# Mutating an antibody Fv against crystal protein ET79

The target was crystal protein ET79 from Nectriaceae.

Target sequence: MSPSRSTNITIINNTTLTLTLQSSELDDGIWSQGLSPMTTLGPDSQGTCQAESAGILTGDAGSLAYTSSAGTFTFSFDDPYKGSNSYSQSAPSGYTISRSGGGGDNAGVTWIITSD

Starting Fv, numbered sequentially along each chain: VH: QVQLQQSDAELVKPGASVKISCKASGYNFTNHYMHWAKQKPEQGLEWIGYIYAGDDEIKYNEKFKGKATLTADKSSSTAYMQLNSLTSEDSAVYFCKRDDWFHWGQGTTLTVSS VL: DIQMTQSPASLSVSVGETVTITCRASENIYNAVAWYQQKQGKSPQLLVYAANNLKDGVPSRFSGSGSGTQYSLKINSLQSEDFGSYYCQHAYDLPLTFGGGTRLEIK

A model of the two together, with the target as the first chain:
């Protein structure tokens, strides 16, 4: 059965930091098979994961937290069955996270981390 | 974090009506369905219906049509369930839950006693 | 309506034993099933979602399995805090329906 909602997440680490997964939490849905959150994002690297809906009238939602020598980076998503998608992110001092994409039922969202 | 806070327990007489509330926080209330369930100790859990607060889309389990009325108040992020023409068969714990597996209210105990 | 037939209705077991609780759906539910633990006077607490995904924070002695119409919750090396009631619930179609429950008592 194909999911009615999915969020494909790409995180691009354009820094010299190594990011290590501290937590991955779902408020709705499941992580797609073979597309669980990446455990490490090295300097100048990127990774991809995907969440998807797994029940009637449901979407996917959750958050990721990565630790680094500079502090914690967070990424949050909510791709509801009905209504607008929403996203948020936070970065420690000295760094910026930008976001692109993220629309639609089967969304593709990209977060890019850069040094200030 | 998602939280669902229900109103306090109710003790009511047969024939009365009651309105149970479920206040939501930690998420966009109008972008998620709110479901309700009834639990009697000997009969387990039964789904009552849902409301989508964004546009008031409502669906009832056929067993509860005429018994339950679901509403939502966007400004207070609160869902309500009214139960009418109460009998002892309506004595139960009632839960609200979000349109996921994860988030349930704490439950509201309704006792219908003559 | 999809009927969820849960068994056994009750169990009395010793700490350290392995317990399996089953739910049979009246039609294929494509893994859209959750398992809940409920303590007296409390709301259901999610253990397993989408058949075999363990909720964060739930002890690894809990696991879910199954597909199609047959699903199970397994508790390895039962602990005293595991007593209570257990329910399956499908989320494949409306109406949402629950298994009849399993009361787990520790000897």

All structures and binding outcomes described here were predicted by computation, and none was measured.

## Round 1: VH D100R

VH D100, in CDR-H3, rested against target D28. With arginine there, the design greatly underperformed the starting Fv, the initial reference, in silico. No reliable pose emerged, but the long side chain may have been too bulky, despite the acidic residues nearby.

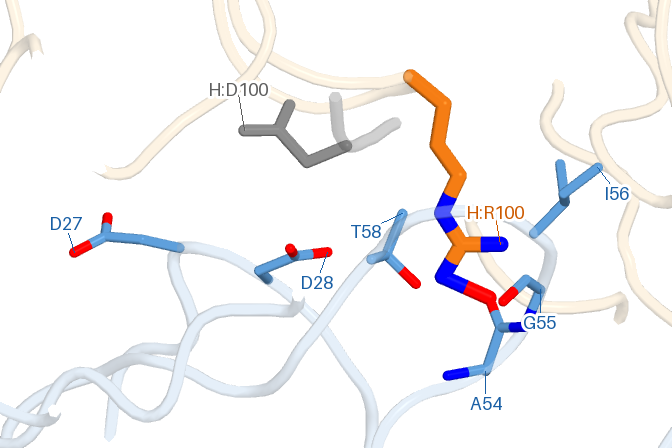
VH D100R near target D27, D28 and T58, with the old side chain gray, the new one orange and target residues blue. Here and below, any dashes link polar atoms that lie close in one sampled model; a bond that most other predictions lack is treated as absent in the text.

## Round 2: VH Y50D + VL A32V

VH Y50 in CDR-H2 lay against target L57, while VL A32 in CDR-L1 grazed target A54. By the model, the double mutant was less likely to bind than the reference. The aspartate only brushed L57, and the valine made slight contact with target A54 and G55. Losing aromatic cover over a leucine was a plausible cause, though neither mutation was tested alone.

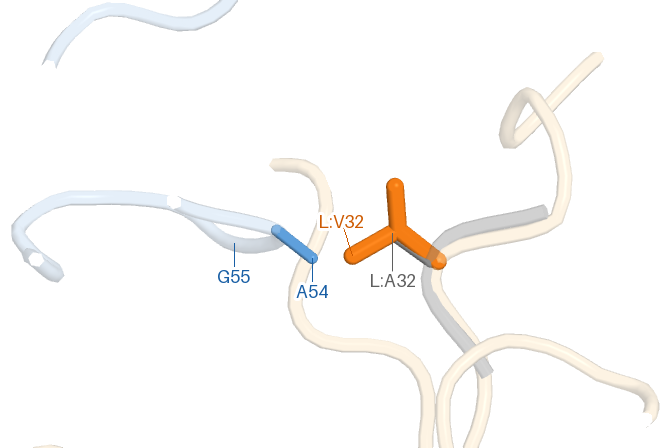
VL A32V beside target A54 and G55.

## Round 3: VH Y52G + VL D93G

In CDR-H2, VH Y52 packed against target K82 and hydrogen-bonded to its backbone; in CDR-L3, VL D93 skimmed target I56. The glycine pair underperformed by a wide margin in silico and could not be placed with confidence. Lost packing on K82, looser loops or both may have been responsible.

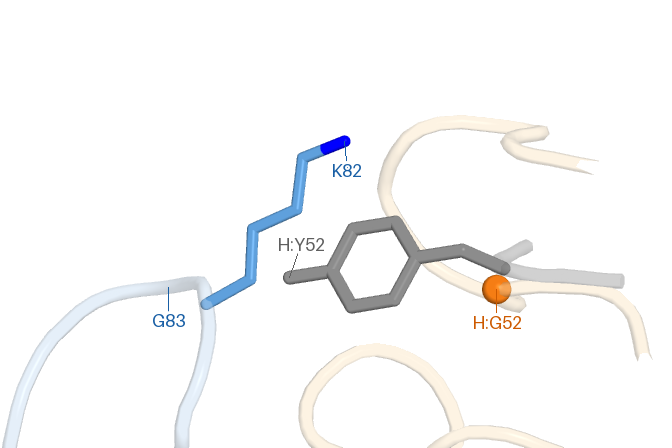
VH Y52G, overlaid on the reference pose, with target K82 and G83.

## Round 4: VH R98K + VL D93G

VH R98 in CDR-H3 hydrogen-bonded to the backbone of target D27, and VL D93 lightly touched target I56. The model rated this variant less likely to bind. The glycine still grazed I56, but the lysine found no stable partner, and VH F102 and H103 lost packing on target D28 and D27, respectively. Arginine may have helped seat CDR-H3, although the glycine could have shared the blame.

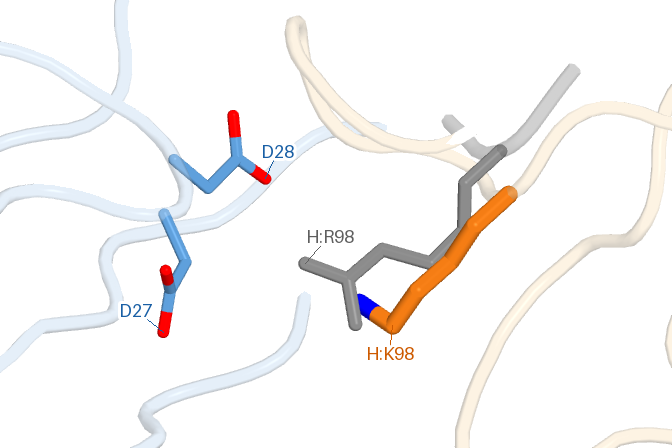
VH R98K near target D27 and D28.

## Round 5: VL D93N

VL D93, at the edge of target I56, became its neutral counterpart, asparagine. This mutant underperformed the reference in silico. The marginal contact persisted, while VL Y49 lost its packing on target L26. The local contacts did not explain the decline.

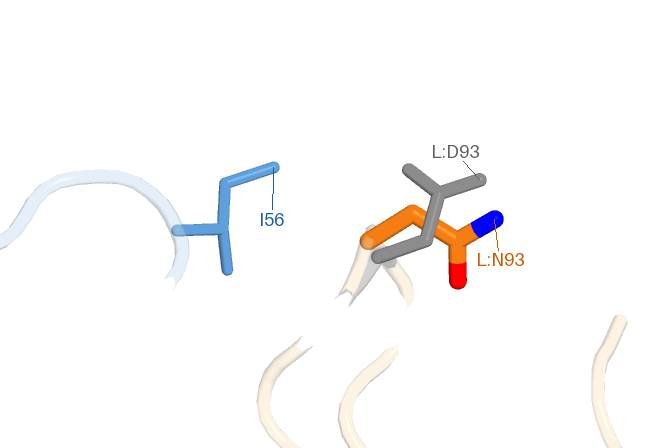
VL D93N beside target I56.

## Round 6: VL Y30H

VL Y30 in CDR-L1 had no consistent contact with the target. Histidine made binding far less likely, by the model, and left the pose uncertain. The contacts offered no explanation, though the tyrosine may have supported the shape of its loop.

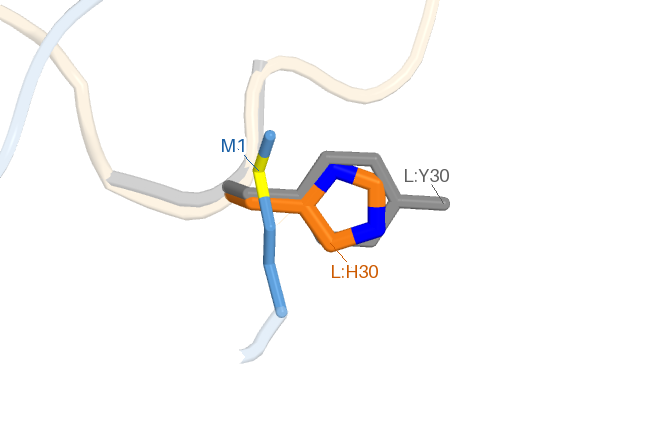
VL Y30H, overlaid on the reference pose, near target M1.

## Round 7: VL A50I + VL A91I

VL A50 in CDR-L2 brushed target I30 and A54, and VL A91 in CDR-L3 shared a backbone-to-backbone hydrogen bond with target I56. In silico, the isoleucine pair greatly underperformed the reference. No dependable pose was found; one or both branched side chains may have crowded a closely fitting surface.

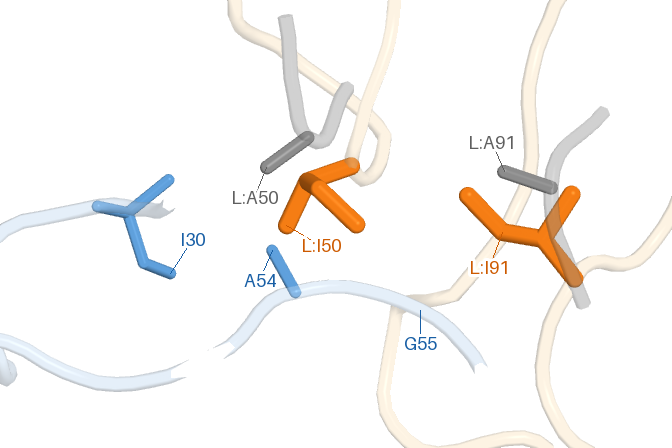
VL A50I + VL A91I with target I30, A54 and G55.

## Round 8: VH D99E + VL D93N

VH D99 in CDR-H3 sat near the like charge of target D28, and VL D93 grazed target I56. The combination outperformed the reference in silico and replaced it, carrying both mutations forward.

The glutamate remained near D28 but also packed against target T58. The asparagine still skimmed I56, and VH R98 lost its hydrogen bond to target D27. Because VL D93N alone had been unfavorable, the gain pointed to VH D99E, probably through the reach of its extra methylene.

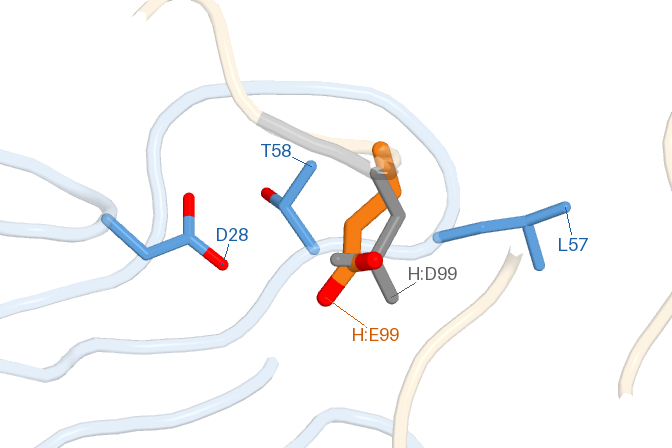
VH D99E among target D28, L57 and T58.

## Round 9: VL Y49D

The framework residue VL Y49 covered target L26 and I30. By the model, the aspartate variant was much less likely to bind. The new side chain only brushed target G29 and I30. Although VL A50 and N53 gained packing on I30, VH W101 lost its packing on target A54, and VH F102 on target L26 and D27. A short, charged group probably suited this hydrophobic patch poorly.

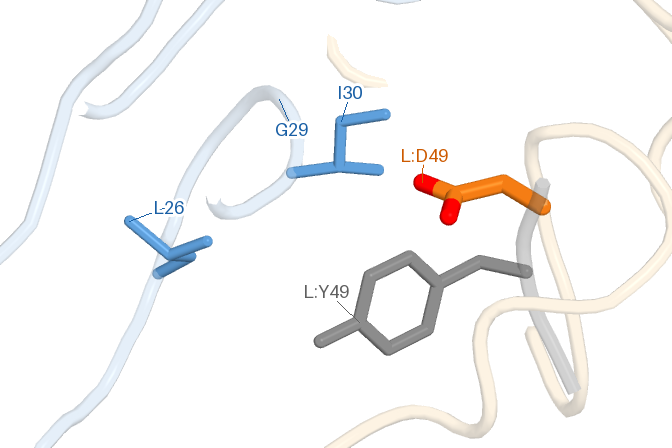
VL Y49D with target L26, G29 and I30.

## Round 10: VH R98L

In this reference, VH R98 made only slight contact with target D27. Substituting leucine caused the design to underperform heavily in silico. Like lysine earlier, leucine held no lasting contact, suggesting that the position favored arginine's reach and guanidinium group over charge or bulk alone.

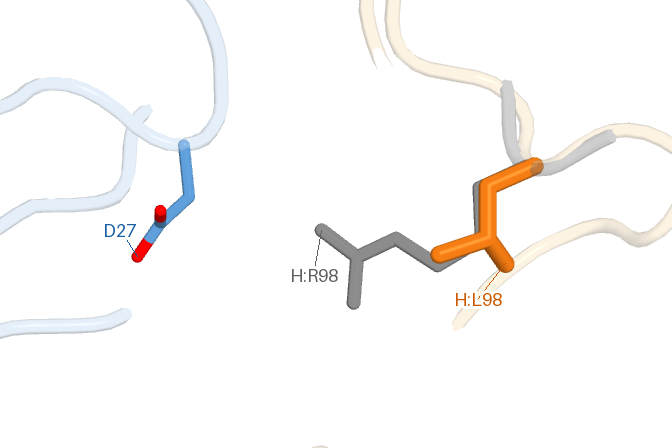
VH R98L near target D27.

## Round 11: VH Y50I + VL L96M

VH Y50 rested on target L57, while VL L96 in CDR-L3 just reached target I56. Binding became less likely, according to the model. Methionine packed against I56, but isoleucine scarcely met L57, and VH Y33 and VL Y49 lost packing on target Y81 and L26, respectively. As in round 2, losing the tyrosine ring was a plausible cause that was not isolated.

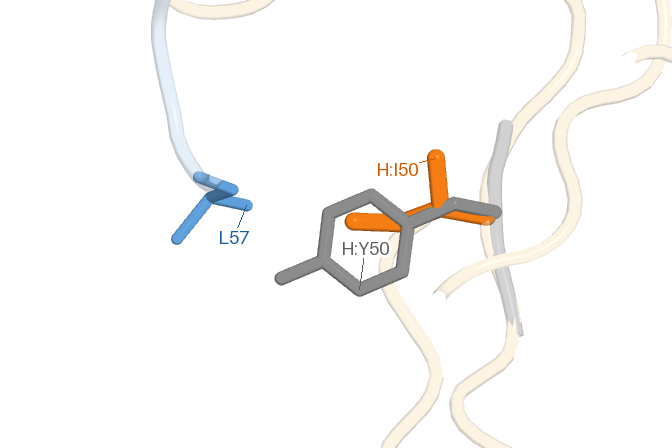
VH Y50I beside target L57.

## Round 12: VH Y33R

VH Y33 in CDR-H1 lay against target L57 and Y81. The arginine mutant severely underperformed in silico, and its placement was unreliable. A positive charge was probably ill suited to these largely nonpolar neighbors and to nearby target K82.

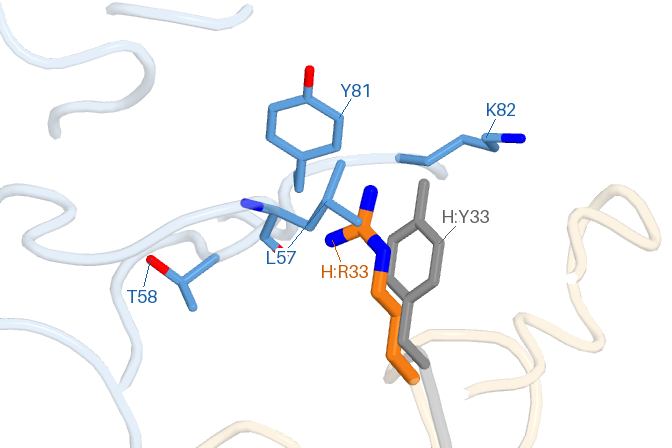
VH Y33R, overlaid on the reference pose, with target L57, Y81 and K82.

## Round 13: VH D55R

VH D55 in CDR-H2 formed a salt bridge with target K82. With the charge reversed, the model judged the Fv far less likely to bind. It gave no trustworthy pose, but attraction to the lysine had presumably turned into repulsion.

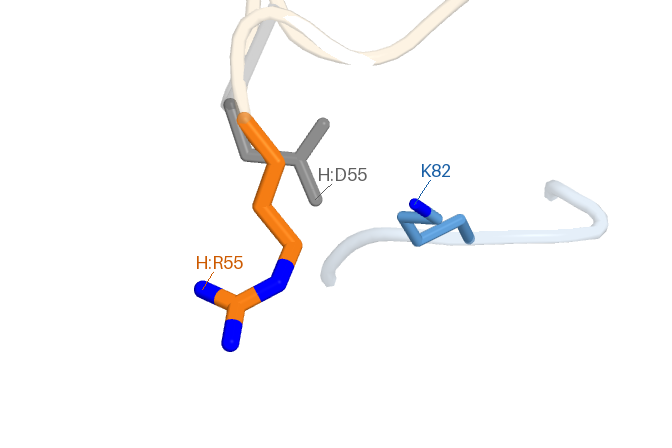
VH D55R, overlaid on the reference pose, beside target K82.

## Round 14: VH Y33M

VH Y33, the partner of target L57 and Y81, became methionine. The result greatly underperformed the reference in silico. Methionine kept both contacts and added target K82, but VH Y52 lost its hydrogen bond to that residue, and VH D100 came near the like charge of target D28. Together with round 12, this suggested that the rigid aromatic ring helped organize its surroundings.

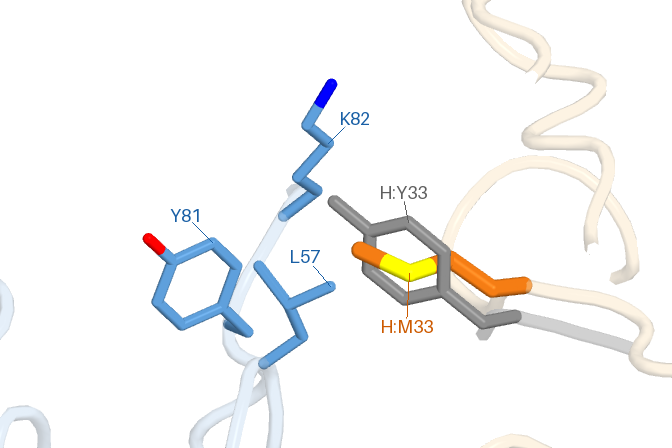
VH Y33M among target L57, Y81 and K82.

## Round 15: VL A32L

VL A32 made only glancing contact with target A54. With leucine, the design was more likely to bind, by the model, and became the reference. Leucine packed against target A54 and G55, while VH D100 gained packing on target D27. The larger side chain probably filled space beside these small loop residues, which valine had only brushed in round 2.

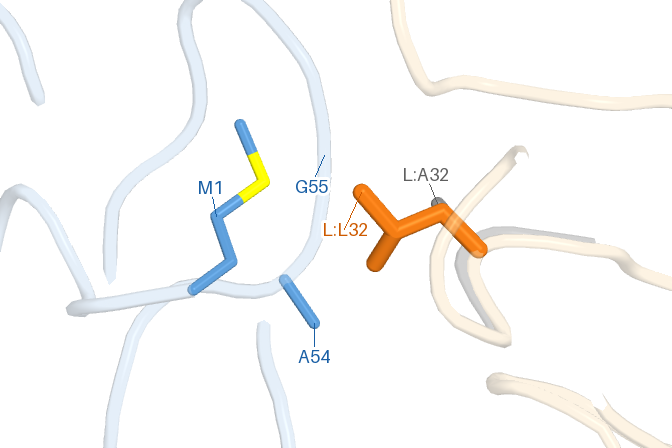
VL A32L with target M1, A54 and G55.

## Round 16: VH Y52F + VH D100G

VH Y52 engaged target K82 through packing and a hydrogen bond to its backbone, and VH D100 pressed against target D27 and D28. This pair outperformed the reference in silico, and both mutations were kept.

Phenylalanine retained the packing without the hydrogen bond. Glycine lightly touched target D28 and T58, and VH H103 gained a hydrogen bond to D27. Removing a carboxylate from an acidic neighborhood may have helped, but the effects of the two mutations were not separated.

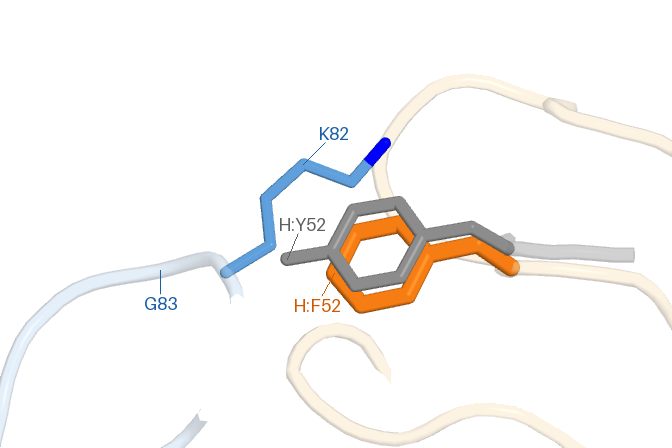
VH Y52F beside target K82 and G83.

## Round 17: VH F102K + VL L32A

VH F102 in CDR-H3 lay across target L26, D27 and D28, while VL L32 covered target A54 and G55. By the model, the variant was far less likely to bind. Lysine formed a salt bridge with D27, but VH R98 and H103 lost their hydrogen bonds to that residue, and alanine kept no stable contact. The new charge pair apparently could not repay these losses; reversing the favorable leucine mutation probably contributed.

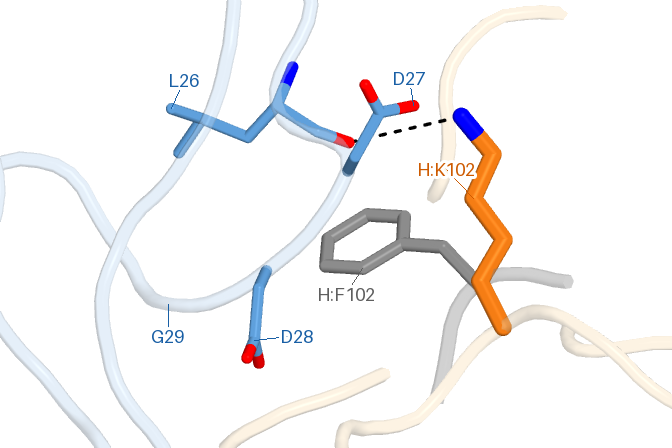
VH F102K with target L26, D27, D28 and G29.

## VH Y52F + VH D99E + VH D100G + VL A32L + VL D93N

The reference from round 16 was the best design overall. It far outperformed the starting Fv in silico, and its interface was predicted with confidence.

Final sequence: VH: QVQLQQSDAELVKPGASVKISCKASGYNFTNHYMHWAKQKPEQGLEWIGYIFAGDDEIKYNEKFKGKATLTADKSSSTAYMQLNSLTSEDSAVYFCKREGWFHWGQGTTLTVSS VL: DIQMTQSPASLSVSVGETVTITCRASENIYNLVAWYQQKQGKSPQLLVYAANNLKDGVPSRFSGSGSGTQYSLKINSLQSEDFGSYYCQHAYNLPLTFGGGTRLEIK

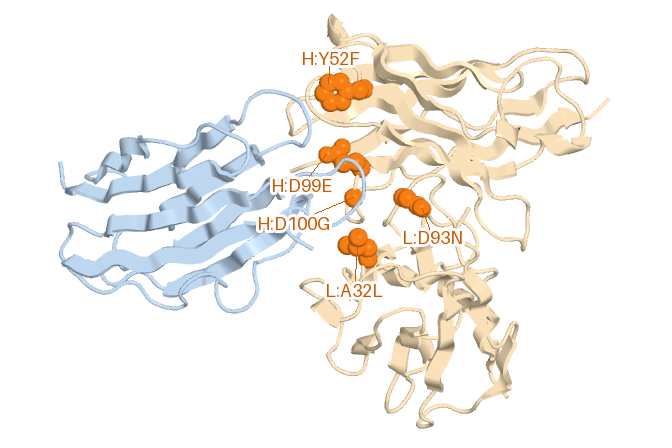
The whole final complex, with the target pale blue, the Fv pale orange and the side chains that differ from the start as orange spheres.

## What the target wants from a binder

The predictions favored aromatic side chains on the target's nonpolar patches: VH Y33 on L57 and Y81, VH Y50 on L57, VL Y49 on L26 and I30, and VH F102 on L26 and its neighbors. Around target K82, they favored acidic partners, VH D55 and E57, with a ring at VH 52 whose hydroxyl appeared dispensable. VH N31 and H32 supplied hydrogen bonds nearby but were never varied.

Beside target D27 and D28, the preferred arrangement had hydrogen bonds from VH R98 and H103, a glutamate at VH 99 reaching target T58, and glycine at VH 100. Along target A54 to I56, it had leucine at VL 32 and a backbone hydrogen bond from VL A91.

The predictions argued against removing the aromatic rings, replacing VL Y30 with histidine, reversing the charge at VH 55, or enlarging VL A50 and A91 together. Neither variant that added positive charge beside the target's acidic pair was favored, so opposite charge seemed a poor substitute for a close fit.